# Tuning a minibinder against a MerR family protein

The target, a MerR HTH family regulatory protein from Bacteroidota, posed a problem of mixed chemistry. Its site was a long, mostly helical surface where leucines, isoleucines and valine lay among charged and amide side chains. A binder had to cover the nonpolar patches without stranding the polar groups beside them.

Target sequence: MESLEMIPADEFCLHHNIEISFIYSLRDSGLLEVVASEERLFVPIEQLAHLEKLARLHFNLNINLEGLETINHLLDKINEMQHHIVHLSNRLKRYEDMS

Starting 69-residue minibinder: MSPAELARKAAALVEILREDLEAREEEEAGEEGEDAELYRRNREIIVEPLEPIAVVILRIFVNDPERSQ

Here is the predicted structure of the unmutated complex.
Amino acid sequence: MESLEMIPADEFCLHHNIEISFIYSLRDSGLLEVVASEERLFVPIEQLAHLEKLARLHFNLNINLEGLETINHLLDKINEMQHHIVHLSNRLKRYEDMS
Amino acid sequence: MSPAELARKAAALVEILREDLEAREEEEAGEEGEDAELYRRNREIIVEPLEPIAVVILRIFVNDPERSQ
């Protein structure tokens, strides 16, 4: 439970054939949370899917860092709105069942 | 970027967004149940207008070597 699973950012970059500077850029933009230890960067395993998504957007579709920030914010807002819709729908259903 | 390339990239972007929404839904509601079905229905509605939005995103934020001049 207190163990954190992390992957070295340099090994991720080597595996995906991308430059480590991309990871630094994501960190500096607040798009990726990383842990620095002994002069190496590590990525929590639960953030790998997020990082892979950002890499696909940037390297495959040529979207710049501002676009990554915008897309990430848009997805967060969509998810927040879905939460609200589900919540309201469940409340309405309970109200209808009381009738 | 050419209209064909833009259309191809827009479709690819929509698919990446769809995959991300599906992953978030699974995390929030699992794969089955009333909440999962509601998330799925909402996603289908949301994805409908995403292609025009994806086109706008690509026109504004693409780091295209041919256009970065």
């Amino acid at each position: 439970m207190e163990s954190l699973e992390m992957i070295p950012a340099d090994e991720f970059c080597l595996h995906h054939n991308i430059e480590i500077s991309f990871i630094y850029s994501l960190r500096d933009s607040g798009l990726l949370e990383v842990v620095a230890s002994e002069e190496r960067l590590f990525v929590p395993i639960e953030q790998l899917a997020h990082l892979e998504k950002l890499a696909r957007l940037h390297f495959n579709l040529n979207i710049n860092l501002e676009g990554l920030e915008t897309i990430n914010h848009l997805l967060d807002k969509i998810n927040e709105m879905q939460h609200h819709i589900v919540h309201l729908s469940n409340r309405l259903k309970r109200y209808e069942d009381m009738s | 970027m050419s209209p064909a390339e833009l259309a191809r990239k827009a479709a690819a972007l929509v698919e990446i967004l769809r995959e991300d929404l599906e992953a978030r839904e699974e995390e929030e509601a699992g794969e089955e149940g009333e909440d999962a079905e509601l998330y799925r229905r909402n996603r289908e509605i949301i994805v409908e207008p995403l292609e025009p939005i994806a086109v706008v995103i690509l026109r504004i934020f693409v780091n295209d070597p041919e256009r970065s001049q």

All structures and outcomes here were computed, and none came from an experiment. Each variant was compared with its parent sequence, the best design up to that point. Substitutions were always in the binder, which used two helices and a following loop to meet the target.

## Variant 1

The substitutions p.Glu19Val and p.Leu21Asp altered the first helix, where Glu19 formed a salt bridge with target Arg56 and Leu21 rested against target Leu75 and Ile78. When they were modeled, the complex was greatly destabilized. Val19 had no steady partner, and Asp21 only grazed target Gln82. Losing an ion pair and placing a charge near a nonpolar patch could both have contributed.

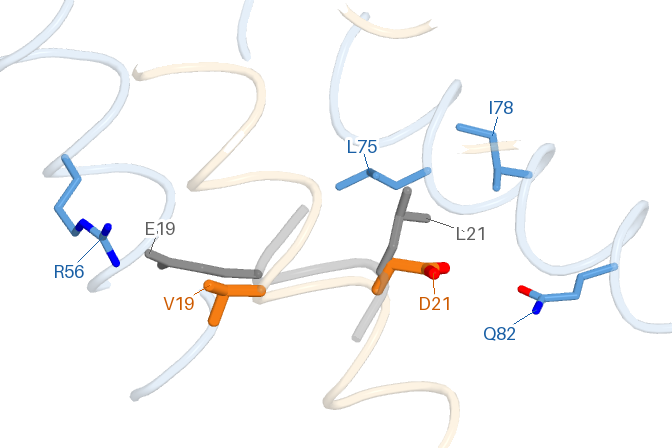
The sites of p.Glu19Val and p.Leu21Asp with target Arg56, Leu75, Ile78 and Gln82, showing old side chains in gray, new ones in orange and target residues in blue. The close-ups each come from a single predicted structure, whose polar contacts are dashed; the text counts only contacts that most of the models share.

## Variant 2

Here p.Ile16Ser replaced a first-helix contact with target Arg56 and Leu57, while p.Asn63Val replaced a loop residue lying against target Asn64. The variant was predicted to bind more weakly than its parent. Ser16 scarcely reached Leu57, and Val63 retained only the backbone hydrogen bond to target Asn62. Reduced packing at either site was a plausible cause.

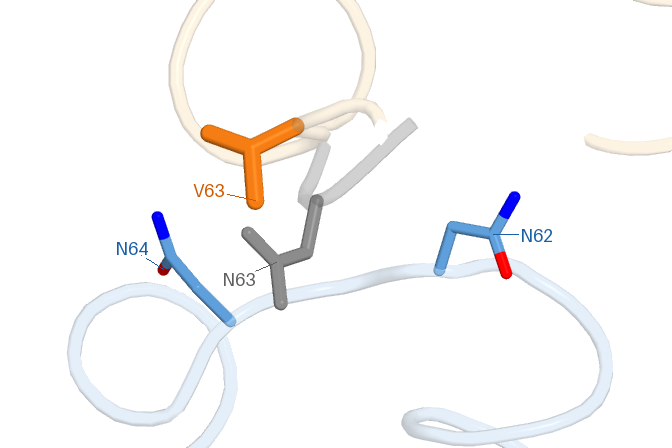
Position 63 in p.Asn63Val, beside target Asn62 and Asn64.

## Variant 3

The pair p.Lys9Thr and p.Leu21Pro changed Lys9, which touched target Leu61 and hydrogen-bonded to Asn62, and Leu21, the partner of target Leu75 and Ile78. Together they left predicted binding about the same. Thr9 kept only the Leu61 contact, and Pro21 made just glancing ones. Shifted packing along the first helix may have compensated, although proline usually strains helices.

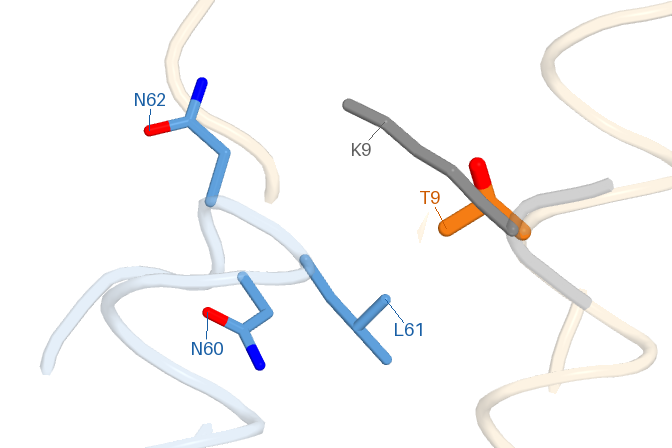
The p.Lys9Thr site near target Asn60, Leu61 and Asn62.

## Variant 4

With p.Leu21Ile and p.Asn63Asp, the neighbors of target Leu75 and Ile78 and of target Asn62 and Asn64 were changed again. The binder was expected to outbind its parent, and it became the new parent sequence. Ile21 packed against Ile78, while Asp63 hydrogen-bonded to Asn64. A carboxylate accepts hydrogen bonds well, which may have helped, but neither substitution was tested alone.

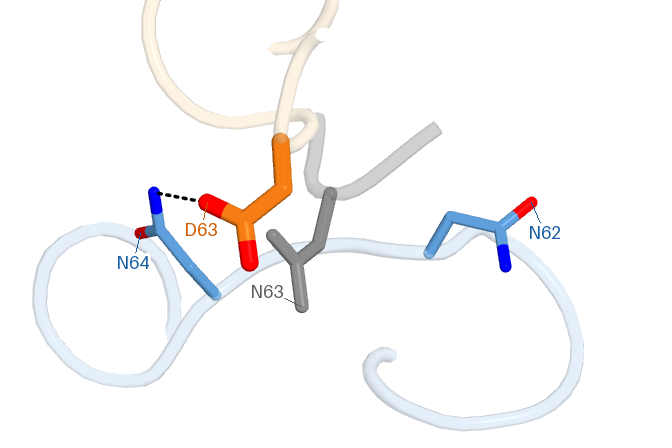
The p.Asn63Asp substitution with target Asn62 and Asn64.

## Variant 5

Next came p.Ala12Leu and p.Tyr39Asp. Ala12 only brushed target Leu61, whereas Tyr39, in the second helix, lay across target Gln82 and Val86. The modeled complex was much less stable. Leu12 packed against Leu61, but Asp39 hardly reached Val86, and binder Asp35 and Leu38 lost their grip on it too. A short, charged side chain probably covered this patch poorly.

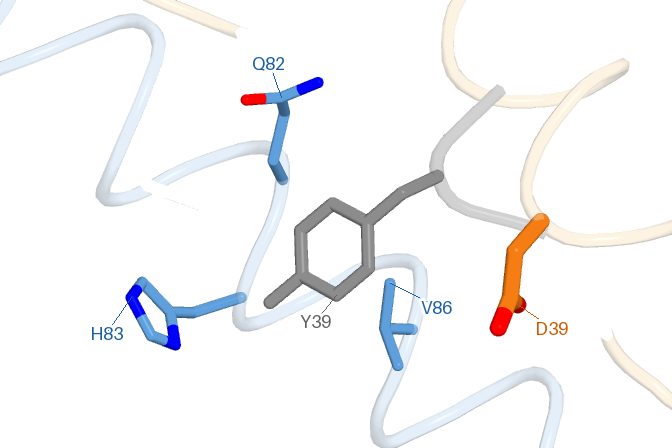
The p.Tyr39Asp site facing target Gln82, His83 and Val86.

## Variant 6

The substitutions p.Ile45Pro and p.Glu51Lys changed second-helix residues with no steady target contact. Stronger binding was predicted, and both were carried into the parent sequence. Neither new residue engaged the target, although binder Leu50 now met target Ile78 and Tyr39 lost a backbone hydrogen bond to target Gln82. The helix may have settled differently, but the contacts offered no clear explanation.

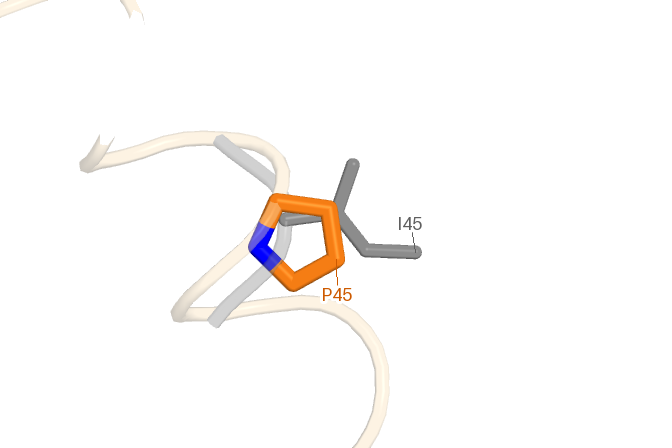
Position 45 in p.Ile45Pro, with no target residue close enough to draw.

## Variant 7

Here p.Lys9Val replaced the partner of target Leu61 and Asn62, and p.Asp20Tyr replaced an aspartate that touched target Leu75 and formed a salt bridge with Lys53. Computed binding was essentially unaltered. Val9 kept Leu61 alone, while Tyr20 packed against target His50, Lys53 and Leu75 and hydrogen-bonded to His50. The ring's contacts perhaps offset the lost polar ones.

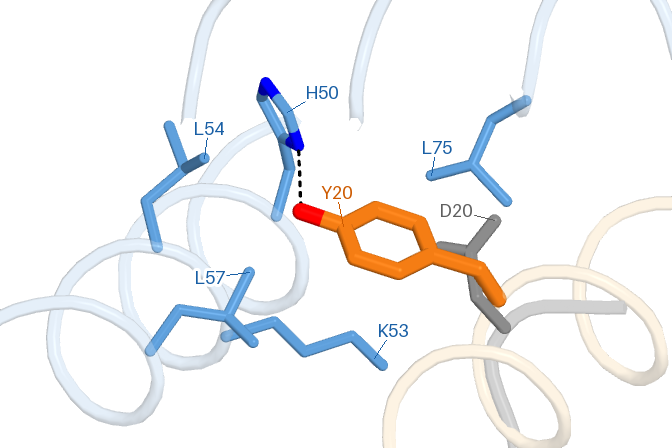
The p.Asp20Tyr site among target His50, Lys53, Leu54, Leu57 and Leu75.

## Variant 8

The pair p.Ala4Glu and p.Glu37Arg changed one residue in each helix, neither in steady contact with the target. With both included, the binder was expected to fall far short of its parent. The new residues also stayed clear, but binder Glu34 lost target Lys93, and Leu38 lost target Val86 and Ser89. The nearby charge reversal at position 37 may have unsettled this stretch.

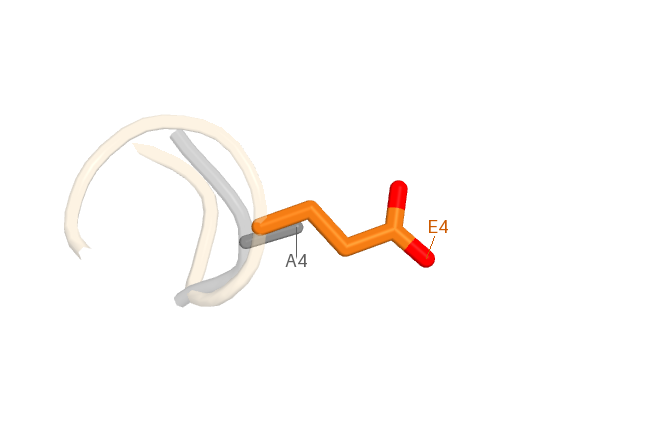
Position 4 in p.Ala4Glu, with no target residue within drawing range.

## Variant 9

The reversion p.Ile21Leu, beside target Ile78, was combined with p.Leu58Ile, in the second helix against target Ile63. In the model, the complex was destabilized. Leu21 only skimmed Ile78 and Gln82. Ile58 still met Ile63, but binder Leu13 no longer did. Both swaps preserved size, so side-chain shape presumably mattered at one site or both.

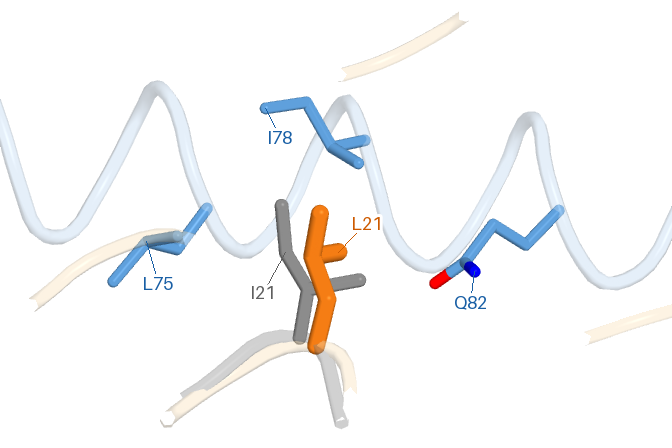
The p.Ile21Leu site with target Leu75, Ile78 and Gln82.

## Variant 10

The noncontacting p.Ala4Glu returned alongside p.Leu38Ile, at a residue resting on target Val86 and Ser89. Binding was predicted to be on par with the parent. Ile38 kept both contacts, and Glu4 made none. This tolerance of Glu4 pointed to Arg37 as the likelier cause of the loss in variant 8.

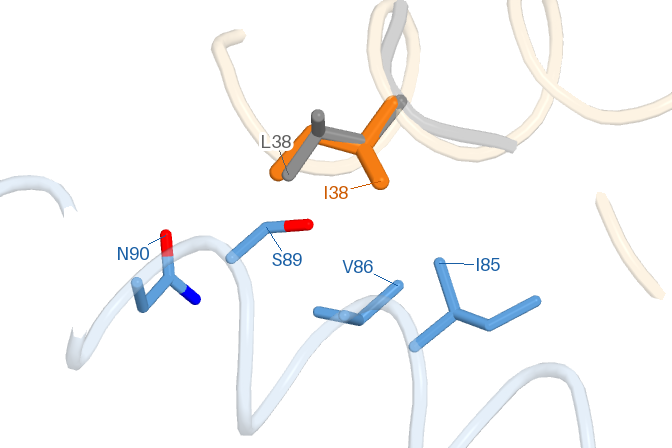
The p.Leu38Ile site with target Ile85, Val86, Ser89 and Asn90.

## Variant 11

In the second helix, p.Glu34Gln replaced the salt-bridge partner of target Lys93, and p.Ile57Leu replaced a contact with target Ile71. Predicted binding hardly moved. Gln34 lay against Lys93 and hydrogen-bonded to target Asn90, apparently an adequate exchange, while Leu57 touched Ile71 and its neighbors only lightly.

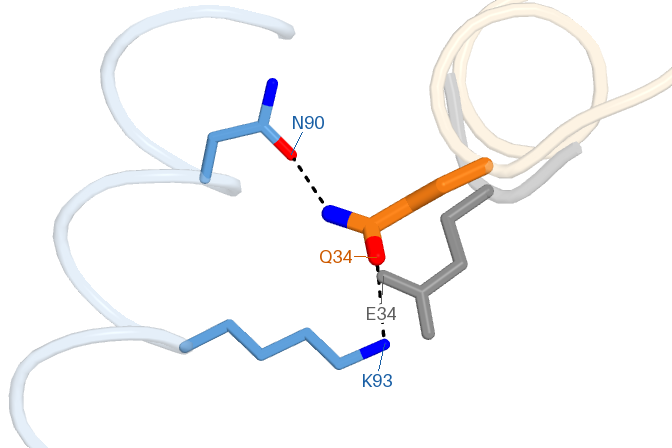
The p.Glu34Gln substitution near target Asn90 and Lys93.

## Variant 12

The substitutions p.Asp35Gly and p.Val62Ala shortened two side chains. Asp35 had touched target Val86 and hydrogen-bonded to Asn90, and Val62, in the loop, had covered target Asn62 and Ile63. The binder was expected to underperform its parent. Both replacements made only faint contact, and binder Asp63 lost its bond to target Asn64. Lost coverage, or glycine's flexibility within a helix, could have been responsible.

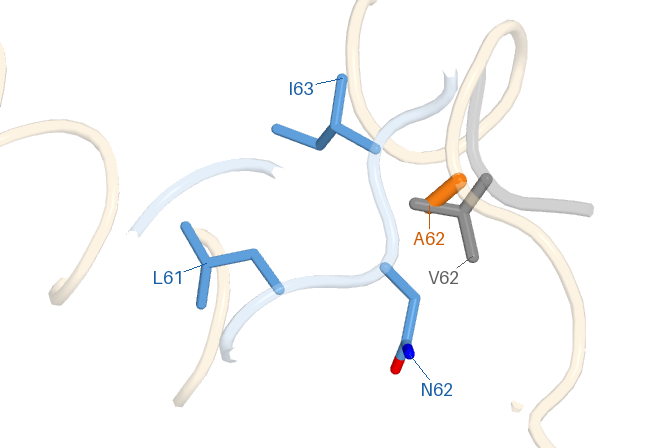
The p.Val62Ala site with target Leu61, Asn62 and Ile63.

## Variant 13

Here p.Glu28Asp shortened a first-helix residue hydrogen-bonded to target Asn79 and His83, while p.Phe61Tyr modified the ring lying over target Asn64, Glu66, Gly67 and Thr70. The modeled complex was about as stable as before. Asp28 kept only Asn79, and Tyr61 preserved the ring's contacts while adding a hydrogen bond to Thr70. Gains and losses may have balanced.

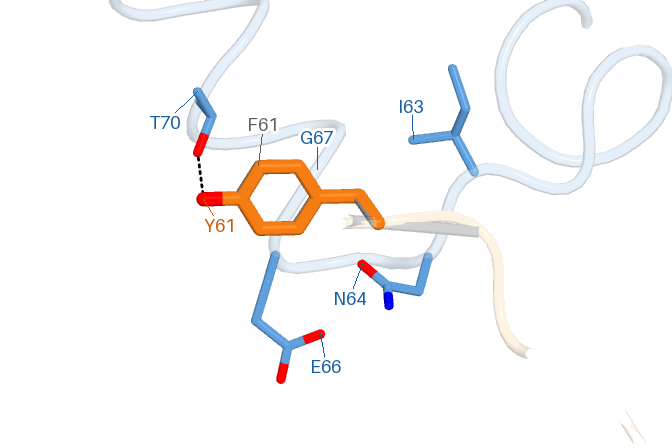
The p.Phe61Tyr site with target Ile63, Asn64, Glu66, Gly67 and Thr70.

## Variant 14

The pair p.Asp20Glu and p.Tyr39Phe lengthened the acid facing target Lys53 and Leu75 and removed the hydroxyl from the ring on target Gln82 and Val86. Weaker binding was predicted. Both residues kept their partners, including the salt bridge, so the contacts did not explain the decline.

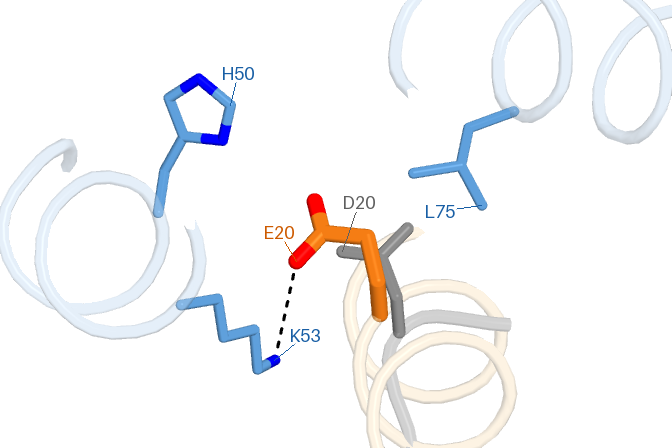
The p.Asp20Glu site with target His50, Lys53 and Leu75.

## Variant 15

With p.Ile46Glu and p.Asp63Thr, the binder exchanged a second-helix contact with target Ile78 and Gln82 and the loop residue bonded to target Asn64. Computed binding fell sharply. Glu46 found no steady partner, Thr63 only brushed target Asn62 and Asn64, and several contacts elsewhere disappeared. A charge probably suited the Ile78 patch poorly, though the lost hydrogen bond may also have counted.

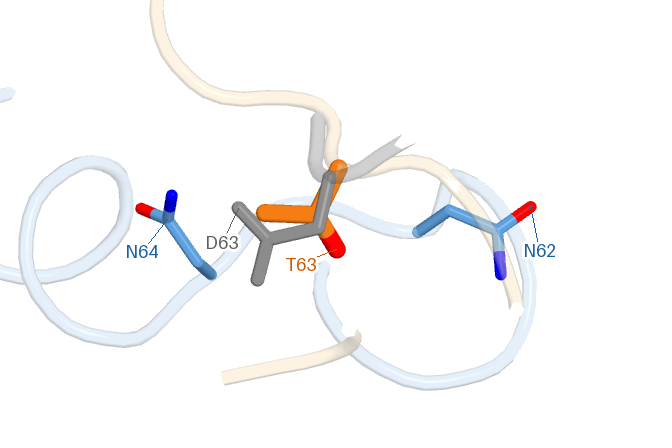
The p.Asp63Thr substitution beside target Asn62 and Asn64.

## Variant 16

Here p.Tyr39Arg, facing target Gln82 and Val86, accompanied p.Ile57Leu, facing target Ile71. The binder was expected to track its parent closely. Arg39 kept both packing contacts and hydrogen-bonded to target Asn79 and Gln82, while Leu57 again made light contact. Arginine's long stem seemingly covered the patch as aspartate could not.

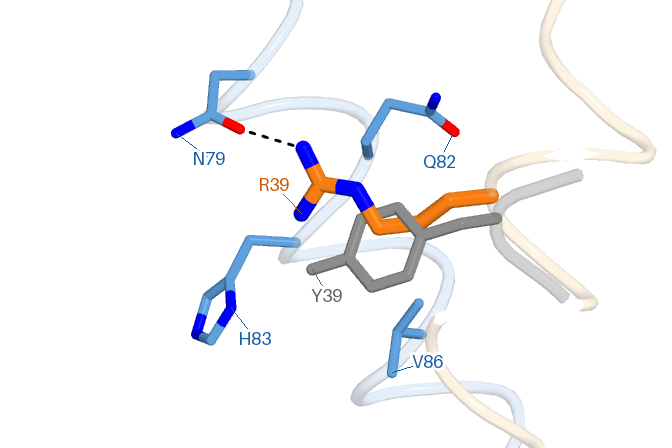
The p.Tyr39Arg site with target Asn79, Gln82, His83 and Val86.

## What this target favored

Variant 6 was the best design overall, carrying p.Leu21Ile, p.Ile45Pro, p.Glu51Lys and p.Asn63Asp. It was predicted to outbind the starting design, with a confidently modeled interface.

Final sequence: MSPAELARKAAALVEILREDIEAREEEEAGEEGEDAELYRRNREPIVEPLKPIAVVILRIFVDDPERSQ

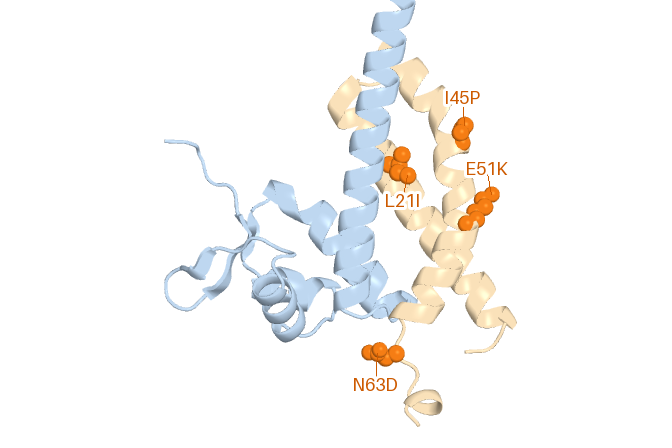
The final complex, with the target in pale blue, the binder in pale orange and side chains differing from the start as orange spheres.

Because substitutions came in pairs, lessons about single positions remained inferences. The predictions favored nonpolar coverage of the target: binder Ile16 on Leu57, Ile21 and Ile46 on Ile78, Leu58 and Val62 on Ile63, and leucine or isoleucine at 38 on Val86. They also favored tyrosine or arginine at 39 and accepted either phenylalanine or tyrosine at 61.

Among polar contacts, the best model paired binder Glu19 with target Arg56, Asp35 with Asn90, and Asp63 with Asn64. The polar bonds of binder Lys9, Asp20 and Glu34 appeared replaceable.

The predictions disfavored variants that put acids at 21, 39 or 46, shrank contacting side chains to glycine, alanine or serine, or placed valine or threonine at 63. Positions away from the target needed care too: the best design had Pro45 and Lys51, whereas the variant with Arg37 fared far worse.